User: The target is the CBS protein of Candidatus Defluviicoccus seviourii, possibly just one domain of it.

Target: MVHSSVRSLLTGRDLIVLSPLQTVFEAAGILSSQIIGGAPVLEGDQLVGIFTERDVLRRVVASDRDPKATRVGDVMTPRPRTIEAAAPLVKAFAMMCAGQFRHLPVMDGDGTVVAMLSMRDIPVEYRILHQQWSDWTKLDTYPSAAI

Starting minibinder: SEELKKKSIKTFKEMVKATKKQLKENPDLDEELKDIQNNLISQPKKAIRKIKKGEVSDEQIIQLLIIFGLFHFMVSKMVEEEAKEIKEAKQ

Predicted structure:
């Protein structure tokens, strides 16, 4: 586990990418049809963001924006944290805990995006710990219901 | 219990001290590892404060000991391996 790399979690599935110029409607359809929670957003070959189900919920639906009139580039998560394929798995997990996110673009040595790592790809024992860490941070965020 | 609170606070203080030492001794670590280590300083400190204020139950304290213990162990080992690789690359 400690010596496993991010590369060991990659399945060889085709990478699904989005463009910042796509509508949210089109991009959400791709996420749904491919059964994925997020995808990297590329402008040409350059990683410019990630677009996730969380972005749709928070920045489109909850913000009362029209998915057919809103572009991915307007609501995506810009300048995402990334991880190298050769990096330790534990590093990916620790980044997701510290930053409270579930998706990381995976980069090859030449700066090319080669995959999108999801917390779902991480072994179950880490996923349990990630949920417990998330519950801890939410306890600090939400006030007590009774005083 | 008061013994659980006292022991857990001591444990979290030791984790913070160890993490601070590791951070100081390894200035060449990348920014992501430093950010992770800073999180392992701030979060146990926050837990200490909540325990002292009585804001967490004994069951929650036990859960925090498990969570922070596992996370601290994994990150500490990862930092040790990264530091070793950096040192060997300079030889």
């Amino acid at each position: 586990m400690v010596h496993s790399s991010v590369r060991s979690l990659l399945t060889g599935r085709d990478l699904i990418v989005l463009s910042p110029l796509q509508t949210v409607f089109e991009a959400a359809g791709i996420l749904s049809s491919q059964i994925i929670g997020g995808a990297p957003v590329l402008e040409g070959d350059q990683l410019v963001g990630i677009f996730t189900e969380r972005d749709v919920l928070r920045r489109v639906v909850a913000s009362d924006r029209d998915p057919k009139a809103t572009r991915v580039g307007d609501v995506m998560t810009p300048r995402p944290r990334t991880i190298e394929a050769a990096a330790p798995l534990v590093k990916a997990f620790a980044m997701m805990c510290a930053g409270q996110f579930r998706h990381l673009p995976v980069m090859d040595g030449d700066g090319t995006v080669v995959a999108m790592l999801s917390m779902r790809d991480i072994p179950v024992e880490y996923r349990i710990l990630h949920q417990q860490w998330s519950d801890w941070t939410k306890l600090d965020t939400y006030p007590s219901a009774a005083i | 219990s008061e013994e659980l609170k006292k022991k857990s606070i001591k444990t979290f203080k030791e984790m913070v001290k160890a993490t601070k030492k590791q951070l100081k001794e390894n200035p060449d670590l990348d920014e992501e590892l430093k950010d992770i280590q800073n999180n392992l300083i701030s979060q146990p400190k926050k837990a200490i404060r909540k325990i002292k204020k009585g804001e967490v139950s004994d069951e929650q304290i036990i859960q925090l000991l498990i969570i922070f213990g596992l996370f601290h162990f994994m990150v500490s080992k990862m930092v040790e391996e990264e530091a070793k690789e950096i040192k060997e690359a300079k030889q």

Reply: All structures and binding changes discussed here are predictions, not measurements.

User: Binder E81 only grazes target H3. Would one expect the E81Y variant to bind less well than the starting design?

Reply: Yes, far weaker binding is predicted. The model finds no reliable binding position, and so faint an original contact does not explain why.

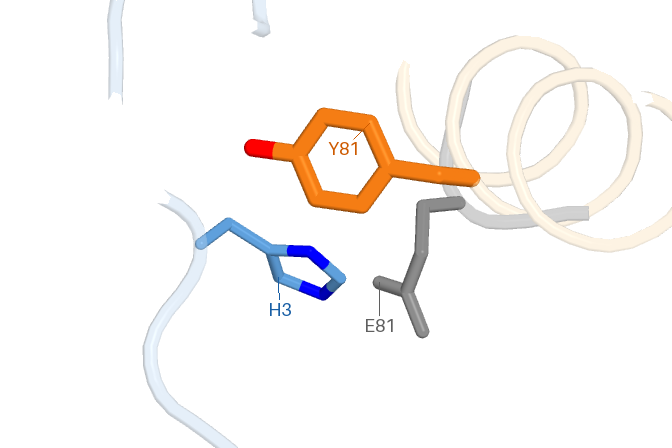
E81Y near target H3, with old side chains gray, new ones orange and target residues blue. In every panel, a dashed line is a polar contact in that particular model; the description keeps to bonds found in a majority of the models.

User: Binder E32 pairs with target R81 and touches M95, I67 meets target L129, Q132 and W133, and M78 meets target V90 and K91. How does E32V+I67M+M78Y compare?

Reply: Its predicted affinity falls far short of the start, with no settled pose. Losing the salt bridge may contribute, but the swaps cannot be judged separately.

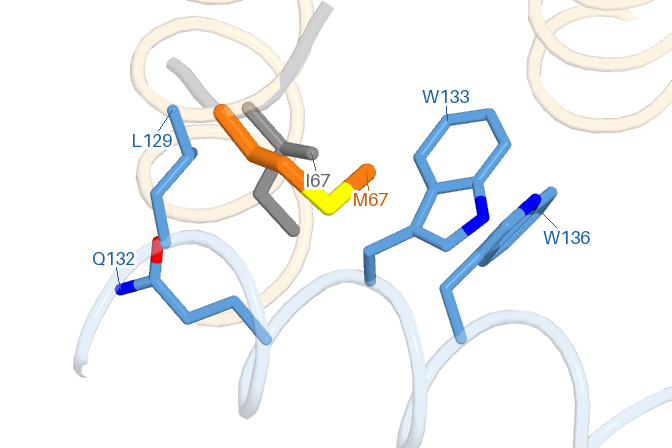
I67M with target L129, Q132, W133 and W136.

User: Binder K46 and A47 lie against target W136, K46 also pairs with target D140, and M74 touches target F93 and Y126. Briefly: K46Y+A47Q+M74I and binding?

Reply: Severely impaired in the prediction, and the placement is uncertain. Crowding at W136 or the lost charge pair could be responsible.

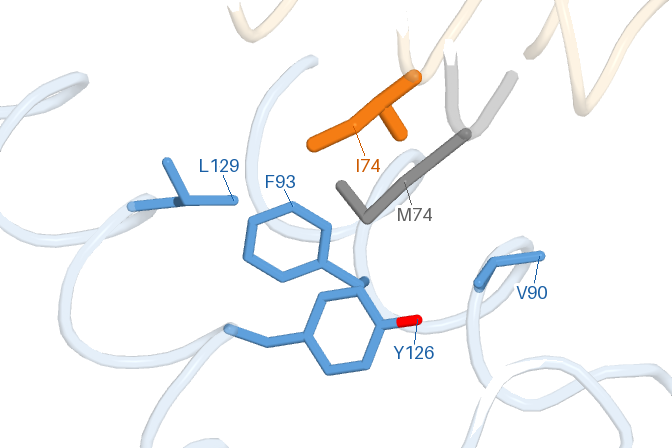
M74I with target V90, F93, Y126 and L129.

User: Binder L64 rests on target W136, I67 on target L129, Q132 and W133, and V75 brushes target A94. Is weaker binding predicted for L64V+I67F+V75I?

Reply: Yes, weaker binding is predicted, again without a dependable pose. These replacements are still hydrophobic, but their shapes may fit poorly. The starting design stays ahead.

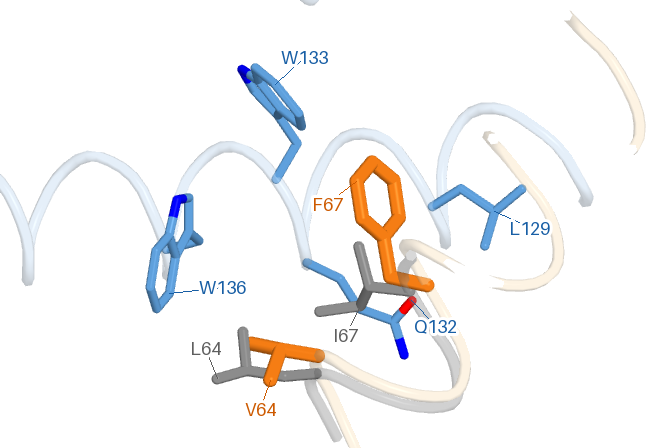
I67F and L64V with target L129, Q132, W133 and W136.

User: Binder M74 contacts target F93 and Y126, and M78 target V90 and K91. How does M74I+M78L compare?

Reply: It outperforms the start in predicted affinity and becomes the current lead. I74 touches only Y126, while L78 keeps both partners and adds target P88. Less flexible, branched side chains may suit this largely nonpolar patch. M74I was also in an earlier losing variant, so it is not harmful in every setting.

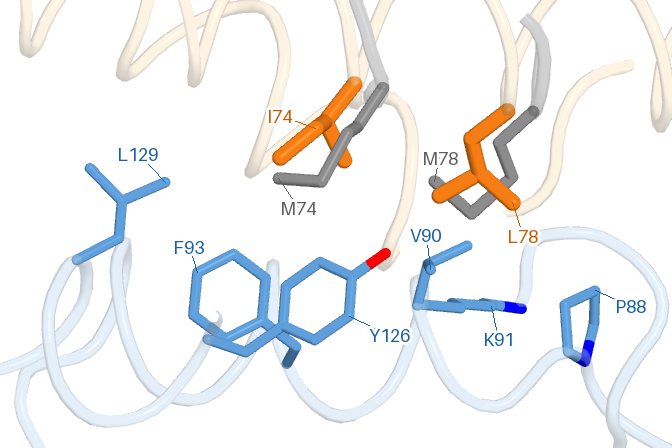
M74I and M78L with target P88, V90, K91, F93, Y126 and L129.

User: Binder K46 lies along target W136 and forms a salt bridge with D140. Briefly: K46R and binding?

Reply: No real effect is predicted, so the swap is not kept. Arginine retains both interactions and hydrogen-bonds to the W136 backbone, but binder K50 loses touch with D140, perhaps cancelling the gain.

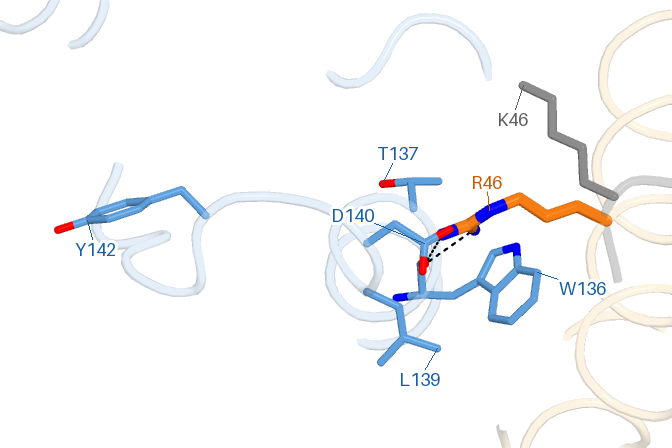
K46R with target W136, T137, L139, D140 and Y142.

User: Binder K77 has no lasting target contact. Would one expect K77G to bind less well than the current lead?

Reply: No, comparable binding is expected, and the lead stands. Glycine makes no steady contact either, and although binder K50 slips off target D140, position 77 seems to matter little.

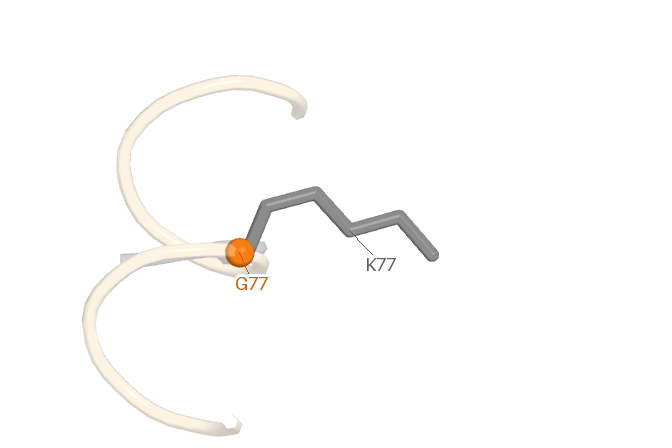
K77G, with no target residue near enough to draw.

User: Binder D30 pairs with target K91, and K46 with target D140 beside W136. How does D30S+K46R compare?

Reply: It closely matches the current lead in predicted affinity and is set aside. S30 hardly reaches K91, but binder E82 picks up that salt bridge, possibly compensating. R46 repeats its backbone bond, while binder K50 and I74 lose target D140 and Y126 respectively.

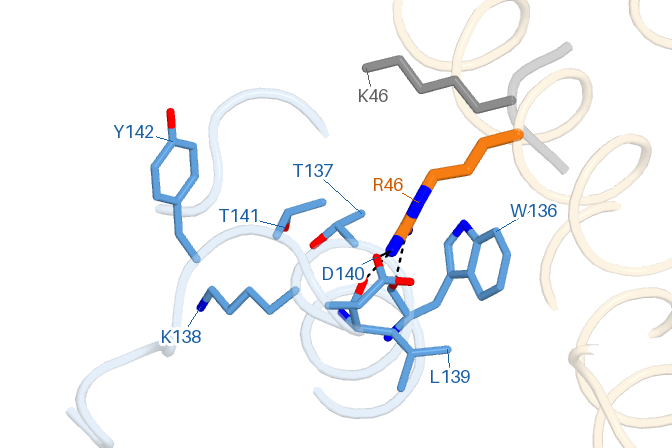
K46R with target W136, T137, K138, L139, D140, T141 and Y142.

User: Binder N39 touches target A98, K46 meets target W136 and D140, and I62 has no steady partner. Briefly: N39V+K46R+I62A and binding?

Reply: Improved in the prediction, making this the current lead. V39 contacts both A98 and target W133, R46 bonds as before, binder K50 shifts from D140 to target L139, and A62 stays clear. Since K46R alone was neutral, valine's nonpolar fit is a plausible cause, though not an isolated one.

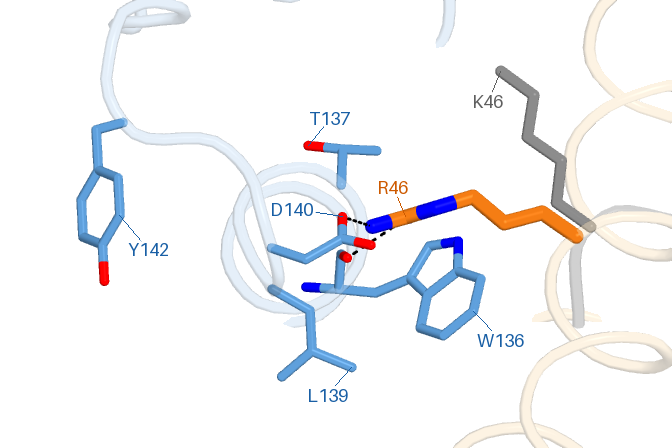
K46R with target W136, T137, L139, D140 and Y142.

User: Binder E32 forms a salt bridge with target R81 and lies against R81 and M95. Is weaker binding predicted for E32D?

Reply: No, better binding is predicted, and the swap is carried forward. D32 keeps the salt bridge and the M95 contact. The shorter acid may hold the same charge pair with less flexibility to give up.

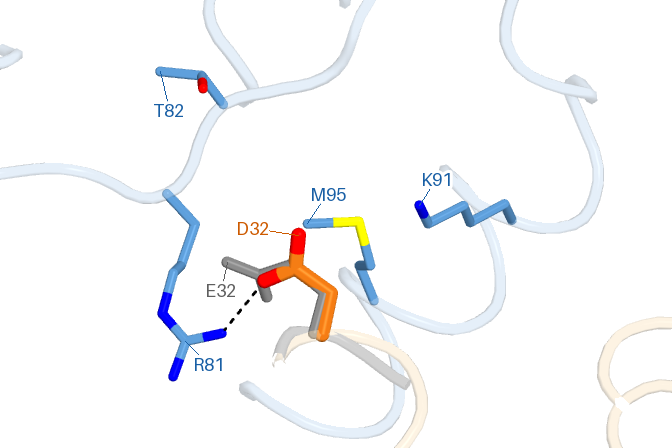
E32D with target R81, T82, K91 and M95.

User: Binder L64 sits against target W136. How does L64Y compare with the current lead?

Reply: It falls short in predicted affinity. Tyrosine still touches W136 but gains no partner, suggesting that leucine's size and shape fit better.

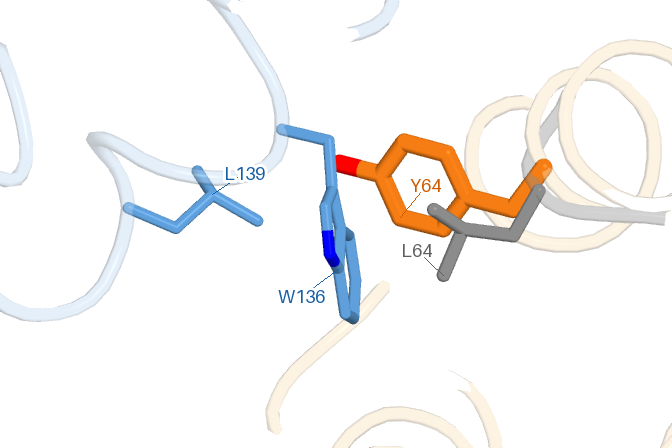
L64Y with target W136 and L139.

User: Binder V39 meets target A98 and W133, L64 target W136, and I67 target L129, Q132 and W133. Briefly: V39N+L64Q+I67L and binding?

Reply: Impaired, according to the model. N39 keeps A98 and hydrogen-bonds to W133, and Q64 still touches W136. However, binder L67 and L70 both lose L129, and binder I36 loses A98. Thinner nonpolar packing probably outweighs the new bond.

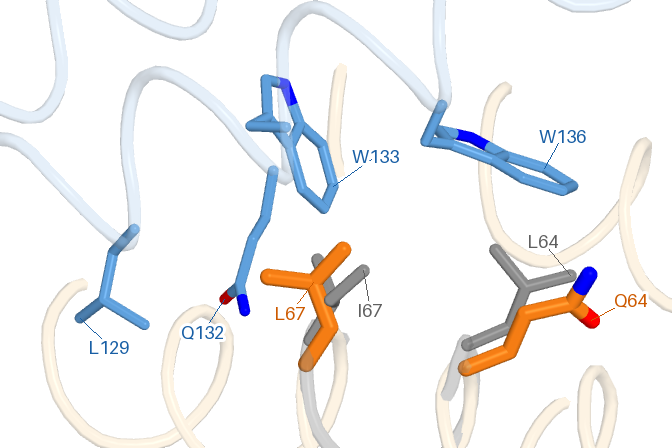
I67L and L64Q with target L129, Q132, W133 and W136.

User: Binder D35 pairs with target R81, and F71 nestles among target F93, A94, C97 and W133. Would one expect D35I+F71W to bind less well?

Reply: Yes, much weaker binding is predicted. W71 keeps those neighbors and adds target L129, but I35 only skims R81. The lost salt bridge, an oversized ring or both may be to blame.

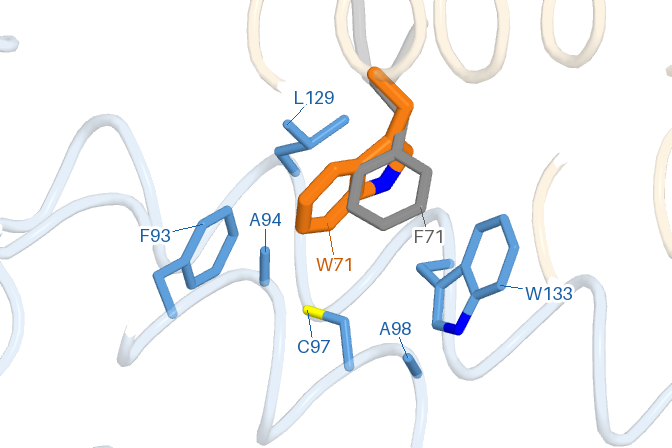
F71W with target F93, A94, C97, A98, L129 and W133.

User: Binder D32 engages target R81 and M95, I36 covers target A94, M95 and A98, and I67 meets target L129, Q132 and W133. How does D32N+I36R+I67D compare?

Reply: It falls far below the current lead in predicted affinity, with no trustworthy pose. Removing an acid from R81 while putting charges on two largely nonpolar patches is a likely explanation.

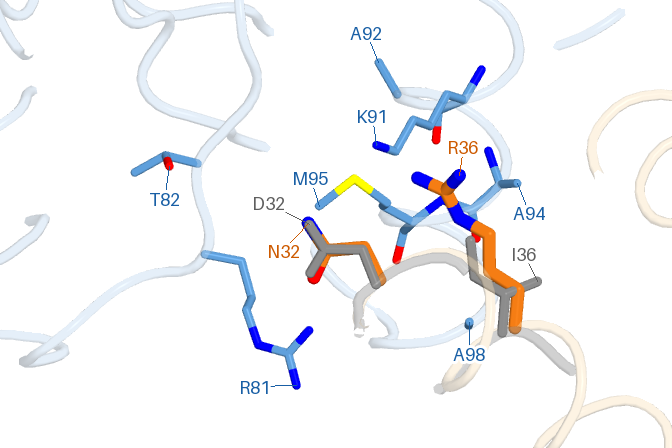
I36R and D32N, overlaid on the earlier design's pose, with target R81, T82, K91, A92, A94, M95 and A98.

User: Binder D32 pairs with target R81 and touches M95, while I74 contacts target F93 and Y126. Briefly: D32G+I74L and binding?

Reply: Greatly impaired in the prediction. G32 scarcely touches either partner, L74 moves to target V90, and binder I67 loses target L129. Glycine removes the salt bridge and may loosen the helix, though leucine could share the blame.

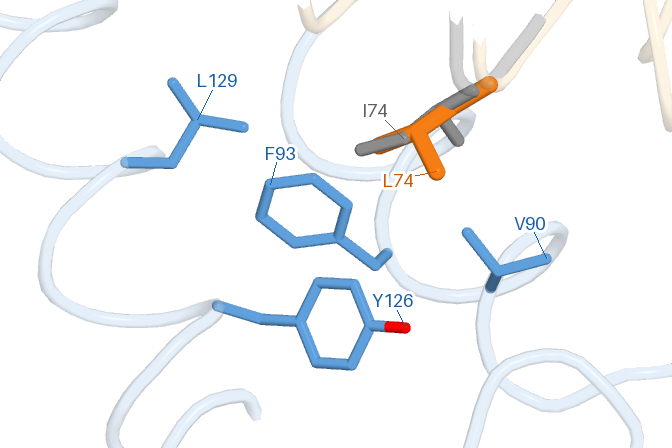
I74L with target V90, F93, Y126 and L129.

User: Binder D30 pairs with target K91, F71 meets target F93, A94, C97 and W133, and E81 has no steady contact now. Is weaker binding predicted for D30S+F71M+E81Y?

Reply: No, better binding is expected, and all these swaps are kept. S30 hydrogen-bonds to K91, M71 retains the ring's partners, and Y81 rests on target P88. Binder E82 pairs with K91 and L40 reaches W133, while binder L33, Q43 and I67 lose K91, W133 and target L129 respectively. No swap earns sole credit, but E81Y fared very poorly in the starting design, so its effect apparently depends on its surroundings.

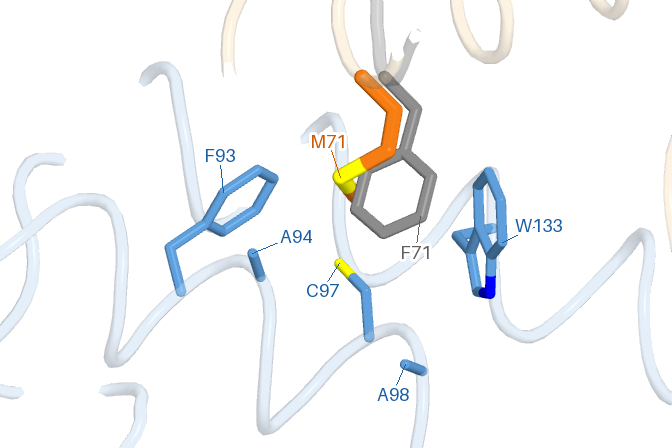
F71M with target F93, A94, C97, A98 and W133.

User: Which design is best overall, and what does this target want?

Reply: That last variant, which has a confidently modelled interface and is predicted to bind far better than the start. It carries D30S+E32D+N39V+K46R+I62A+F71M+M74I+M78L+E81Y.

Final sequence: SEELKKKSIKTFKEMVKATKKQLKENPDLSEDLKDIQNVLISQPKRAIRKIKKGEVSDEQIAQLLIIFGLMHFIVSKLVEYEAKEIKEAKQ

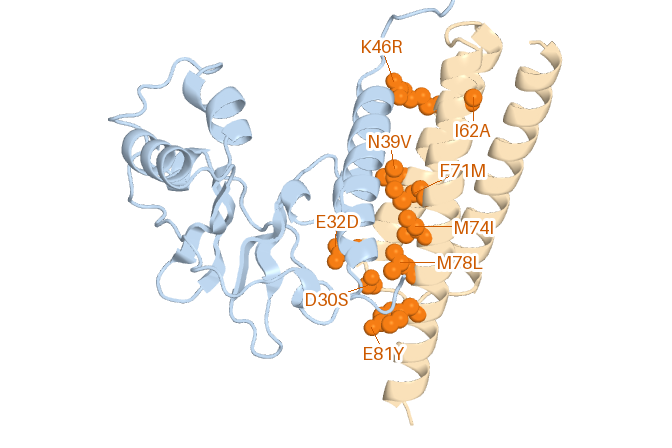
The final complex, with the target pale blue, the binder pale orange and side chains changed from the start as orange spheres.

The predictions favor a nonpolar center of mostly medium-sized side chains. Binder I36, V39 and M71 cover the target's F93 to A98 stretch, while I74, L78 and Y81 extend across target F93, V90 and P88. Binder L40, L64, I67 and F68 pack around target W133 and W136.

Around that center, they favor acids at binder 32 and 35 facing target R81, with aspartate preferred at 32. Binder S30 and E82 serve target K91, and either lysine or arginine suits binder 46 beside target W136.

They disfavor tyrosine at binder 64. On the less direct evidence of combined swaps, they also disfavor removing the acids facing R81, charging binder 36 or 67, replacing I67 at all, and tryptophan at binder 71.